Substitutions in a minibinder against a DUF2154 domain-containing protein

The target was a DUF2154 domain-containing protein from Acidobacteriota.

Target sequence: MTRKTSWTVAFVCLLWGWCGAARADEFSQVDHYAVRMFSYGLLSIDSRTGDIHIEGWDNPRLEIEAEKVVRAKSKEAAKPMYEELQVVLKGQDKSVQLRTVYPPRKVWRPFRGEARLSVNYRIKMPFDANLALKCVDGDVWIRGLVGKQQILVNYGDVEIDIPSLDRLRLLRAHAWLGYVQSDLHGEDRGGFGPGIYFWNPEGEQDINVKVRMGGVFVYRDD

Starting binder sequence: MADDDDAYFDRLMDGLLDALKDPDISERSRRNLLALYQMLSQNRRGLEEMRDFYLRRRRQRRDYYRRWRNRDYYRRNRDDRYYILDDDGRLRRI

All structures and binding outcomes described here came from prediction, and none was measured.

The first variant, I25V+R58Q, was predicted to bind about as tightly as the starting design, which remained the parent sequence. Binder V25 kept the loop's contact with target Y155. In the third helix, Q58 replaced a salt bridge to target E159 with a hydrogen bond and still touched F217, though not Y219. A neutral polar side chain seemed adequate there.

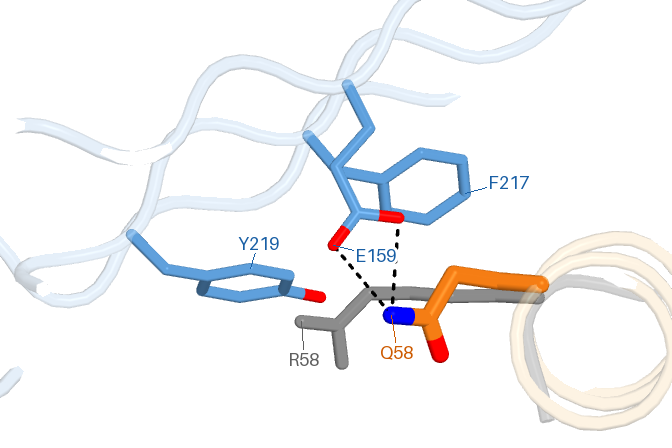
R58Q beside target E159, F217 and Y219, with the old side chain in gray, the new one in orange and target residues in blue. These views use one predicted model apiece and draw its polar contacts as dashes; some don't hold up in repeat predictions, and the text doesn't count them.

R28M+R51K was predicted to weaken binding and was dropped. Binder K51 lay against target Y179 and F192 as the arginine had. In the second helix, however, M28 gave up the salt bridges to target D51 and D139, making the missing charge the likelier cause.

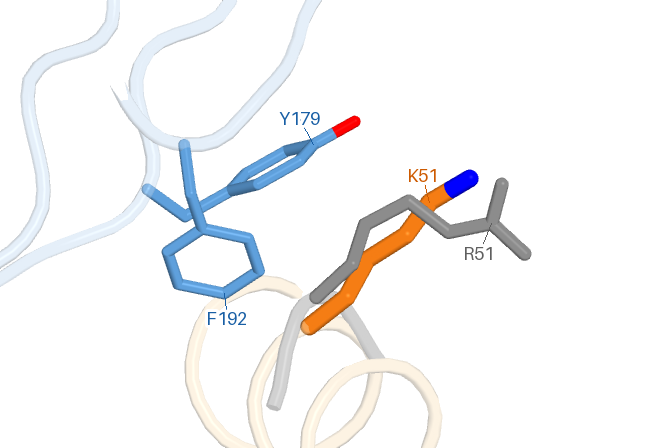
R51K with target Y179 and F192.

For R62W+Y83T the predicted effect was neutral, and the parent sequence stayed. Binder W62 still touched target W141 but lost the salt bridge to E159. T83, in the binder strand that paired with the target's sheet, lost contact with target D31 while keeping its backbone hydrogen bonds to H32 and A34, which may explain why a smaller side chain sufficed.

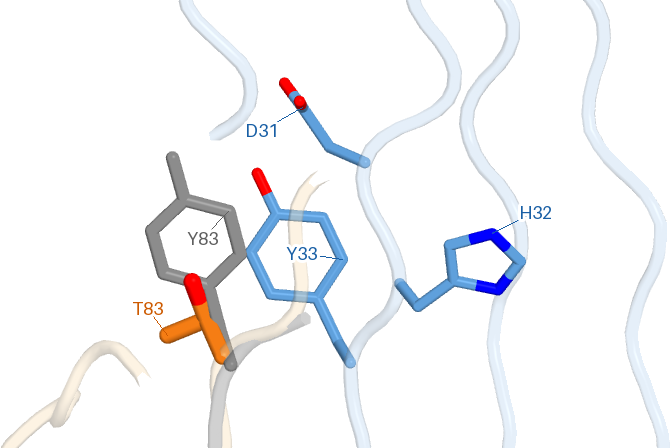
Y83T with target D31, H32 and Y33.

L85M was predicted to strengthen binding and became the parent sequence. Farther along the same strand, methionine kept the backbone pairing with target A34 and the contact with V35, and also reached L89 and Q92. Its longer, flexible side chain probably filled this site better. Nearby, binder D86 gained a backbone hydrogen bond to target Q92, and binder D87 a salt bridge to target R36.

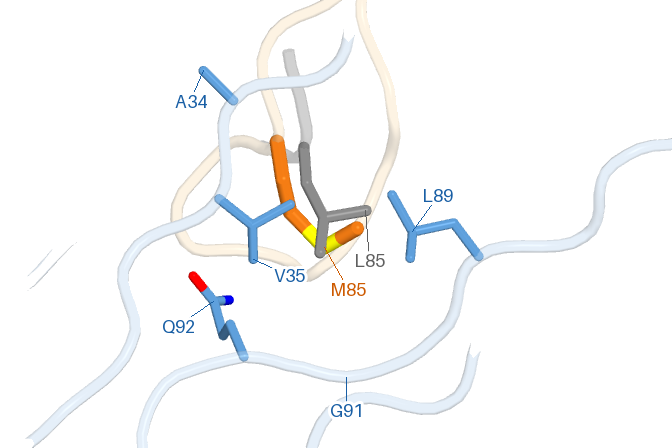
L85M with target A34, V35, L89, G91 and Q92.

Y54H was expected to hurt and was not kept. In the third helix, binder Y54 had covered target G178, Y179, G214 and G215, and histidine no longer reached G215. Glycines leave the backbone exposed, and the larger tyrosine ring probably covered that surface better.

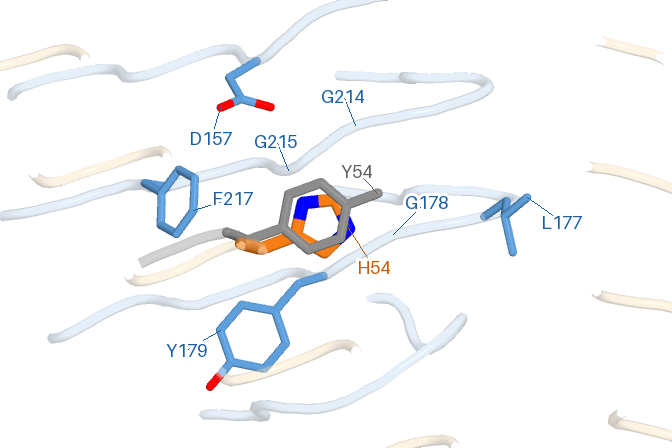
Y54H with target D157, L177, G178, Y179, G214, G215 and F217.

D24A+Y83I was predicted to bind more weakly than the parent sequence and was set aside. Binder I83 preserved the tyrosine's strand pairing and its contacts with target D31 and Y33. In the binder's loop, A24 lost the salt bridges to target R48 and R105 and only grazed the surface, so the removed acid was the more plausible cause.

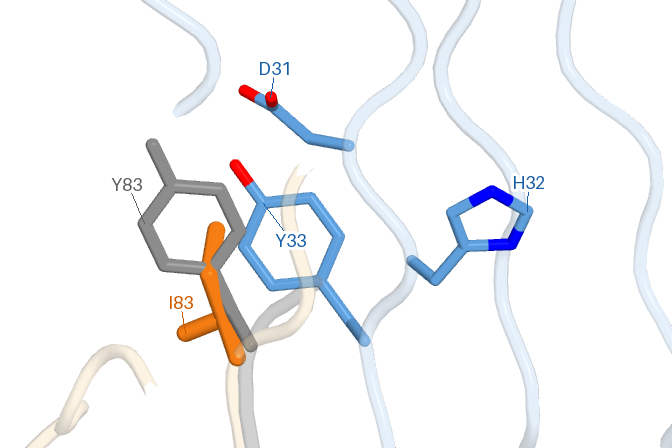
Y83I with target D31, H32 and Y33.

The predicted effect of R58A+D79G was negative, and neither substitution was carried forward. Binder A58 retained contact with target F217 but not E159 or Y219. G79 lost the backbone pairing with target S28 and V30 and the salt bridge to K75, making a backbone hydrogen bond to Q29 instead. Flexible glycine may have loosened the strand, though either substitution could have contributed.

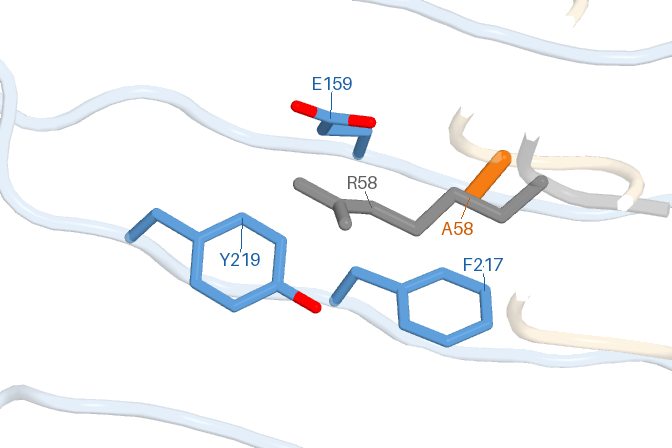
R58A with target E159, F217 and Y219.

S29T was predicted to be tolerated, without displacing the parent sequence. In the binder's second helix, threonine kept the hydroxyl's hydrogen bond to target D137 and added contact with Y155. Binder D22 and L33 lost their own packing against that tyrosine, perhaps cancelling any gain.

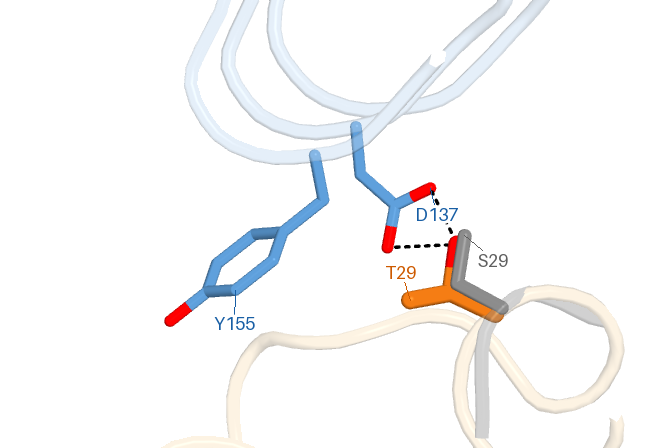
S29T with target D137 and Y155.

K21E+E27L was predicted to be damaging and was discarded. Binder position 21 made no lasting contact with the target before or after, and E27 had only brushed target A115, which L27 did not reach. Binder L33 lost contact with target Y155, but the contacts offered no clear explanation.

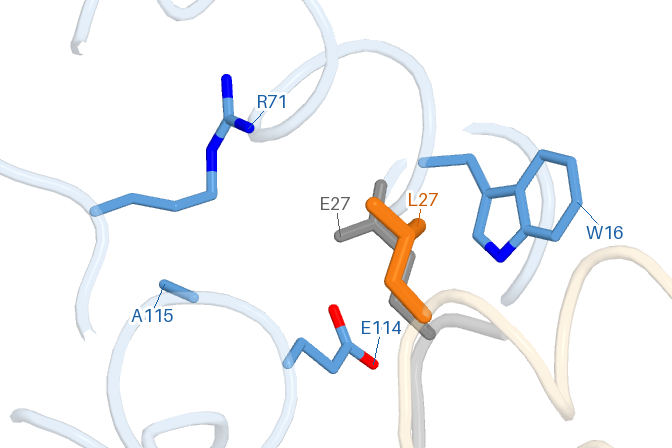
E27L with target W16, R71, E114 and A115.

Y54I+M85D was predicted to bind much more weakly, so the parent sequence stood. Binder I54 left the tyrosine's glycine-rich site and touched target F217 instead. D85 kept the strand pairing and the contact with target V35 and formed a hydrogen bond to the R36 backbone, but lost L89 and Q92. Both the missing ring and the charge at a largely nonpolar site could have been costly.

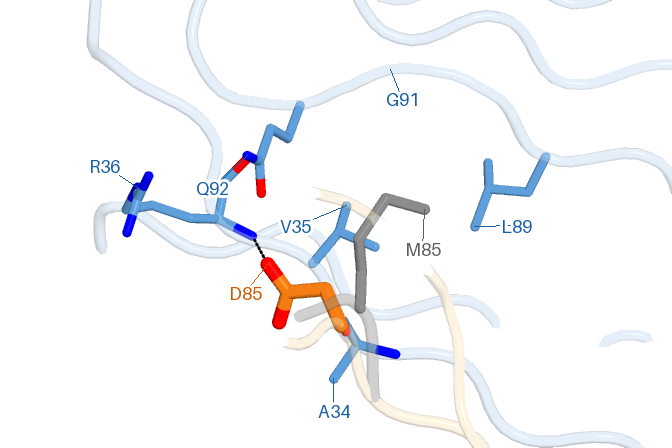
M85D with target A34, V35, R36, L89, G91 and Q92.

K21Y+R62G made no appreciable difference to predicted binding and was not adopted. Binder position 21 again stayed clear of the target, while G62 gave up the arginine's contacts with target W141 and E159. Together with the earlier tryptophan variant, this suggested that binder R62 contributed little.

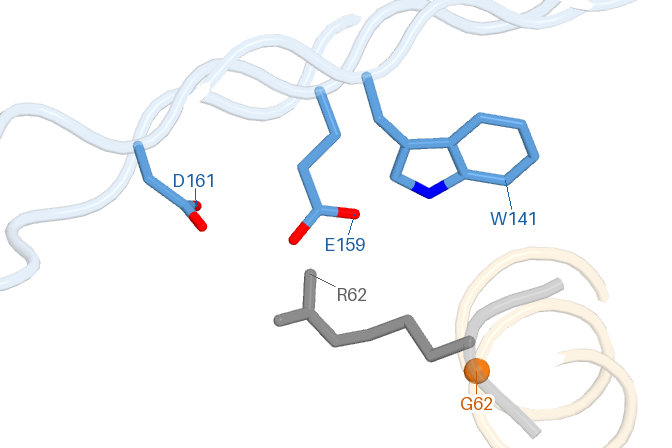
R62G with target W141, E159 and D161.

With D79F+D86E, predicted binding was essentially level, and the parent sequence was retained. Binder F79 traded the salt bridge to target K75 for packing against target Q29 and Y82, and E86 kept the backbone hydrogen bond to target Q92. Unlike glycine, phenylalanine preserved the pairing with target S28 and V30, suggesting that the backbone mattered more than the charge at position 79.

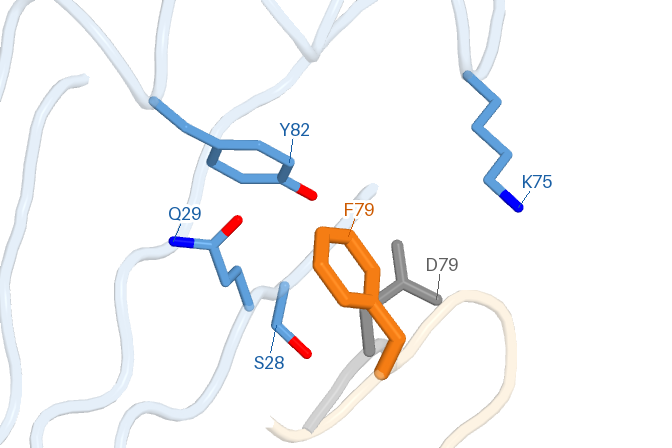
D79F with target S28, Q29, K75 and Y82.

Y54L+R58M was expected to hurt binding and went no further. Binder L54 only skimmed the surface that tyrosine had covered. M58 lay against target E159, F217 and Y219 but could not form a salt bridge. The result fitted a preference for tyrosine at position 54, although the loss of a polar partner for E159 may also have counted.

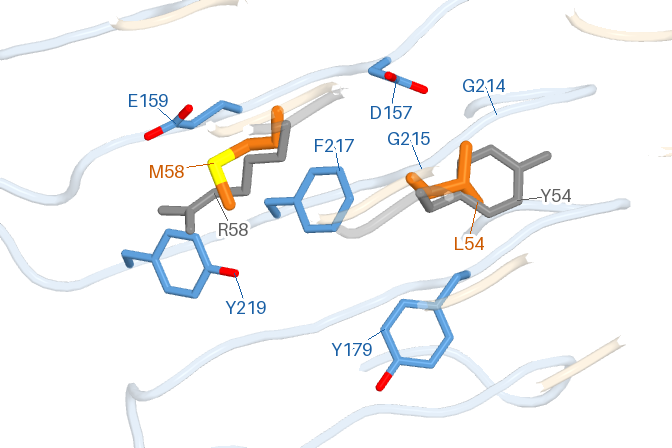
Y54L+R58M with target D157, E159, Y179, G214, G215, F217 and Y219.

Y8K+M50F was predicted to be advantageous and became the parent sequence, with M85 retained. In the first helix, binder K8 touched target F192 as the tyrosine had. In the third, M50 had contacted only target G178, whereas F50 spread across L177, G178, G190 and G191. Binder L36 also gained contact with target L177, and binder L47 with target Y179 and D188. A flat ring on exposed backbone was a plausible source of the gain, but neither substitution was tried alone.

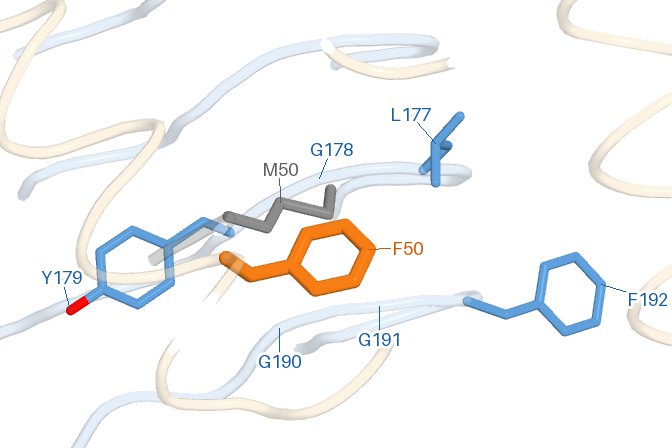
M50F with target L177, G178, Y179, G190, G191 and F192.

L36Y+D80V was predicted to weaken binding sharply and was rejected. In the second helix, binder Y36 lost the leucine's contact with target L177, perhaps because it was too bulky. In the strand, V80 exchanged a hydrogen bond to target H32 for contact with V30. The binder also settled differently on the target, losing further packing at L177 and Y155, and the cost could not be assigned to either substitution.

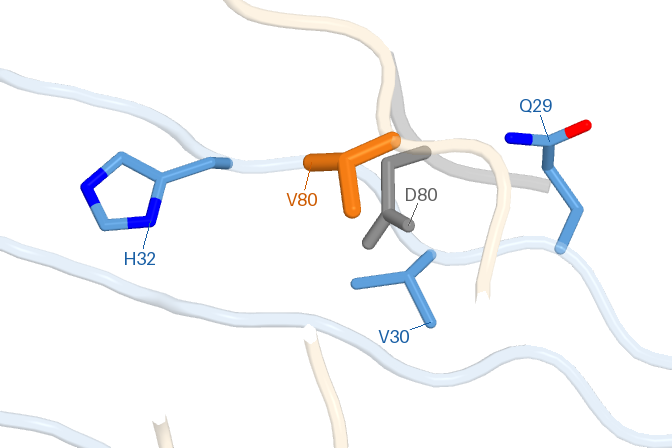
D80V with target Q29, V30 and H32.

For G46Y+Y64R the predicted effect was strongly negative, leaving the parent sequence unchanged. Neither binder position had held a contact with the target. Y46 still made none, while R64 formed salt bridges to target D51 and D139, the acids that binder R28 had engaged in the parent sequence. Binder K8 and L12 lost target F192, and binder L36 lost target L177. Replacing a loop glycine may have disturbed the helix packing, but the cause remained uncertain.

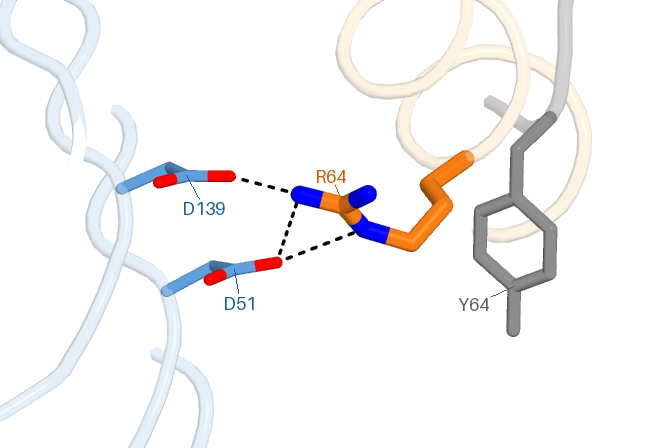
Y64R with target D51 and D139.

The best design overall carried Y8K+M50F+L85M. It was predicted to bind far more tightly than the starting design, with a confidently modelled interface.

Final binder sequence: MADDDDAKFDRLMDGLLDALKDPDISERSRRNLLALYQMLSQNRRGLEEFRDFYLRRRRQRRDYYRRWRNRDYYRRNRDDRYYIMDDDGRLRRI

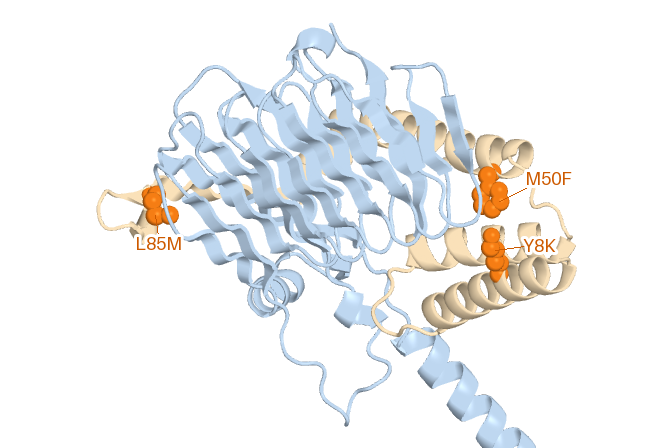
The final complex, with the target in pale blue, the binder in pale orange and side chains that differ from the start as orange spheres.

The predictions favored a binder with flat aromatic side chains over the target's glycine-rich surface: tyrosine at binder position 54 and, less certainly, phenylalanine at 50, with leucine at 36 beside target L177. They also favored a strand paired with target S28 through A34, with methionine at binder position 85 reaching toward target L89 and Q92. Side chains at binder positions 79 and 83 could vary in variants that kept this pairing.

Among polar contacts, the predictions supported binder D24 facing target R48 and R105, and binder R28 facing target D51 and D139, though both were tested only in paired substitutions. Serine or threonine at binder position 29 suited target D137, and arginine or glutamine at 58 suited target E159, while position 62 was permissive. They argued against replacing Y54 with smaller side chains, removing the charges at 24 and 28, or putting glycine at 79 or aspartate at 85. They also disfavored the pairs L36Y+D80V, G46Y+Y64R and K21E+E27L, even though the last two changed positions with little or no contact with the target.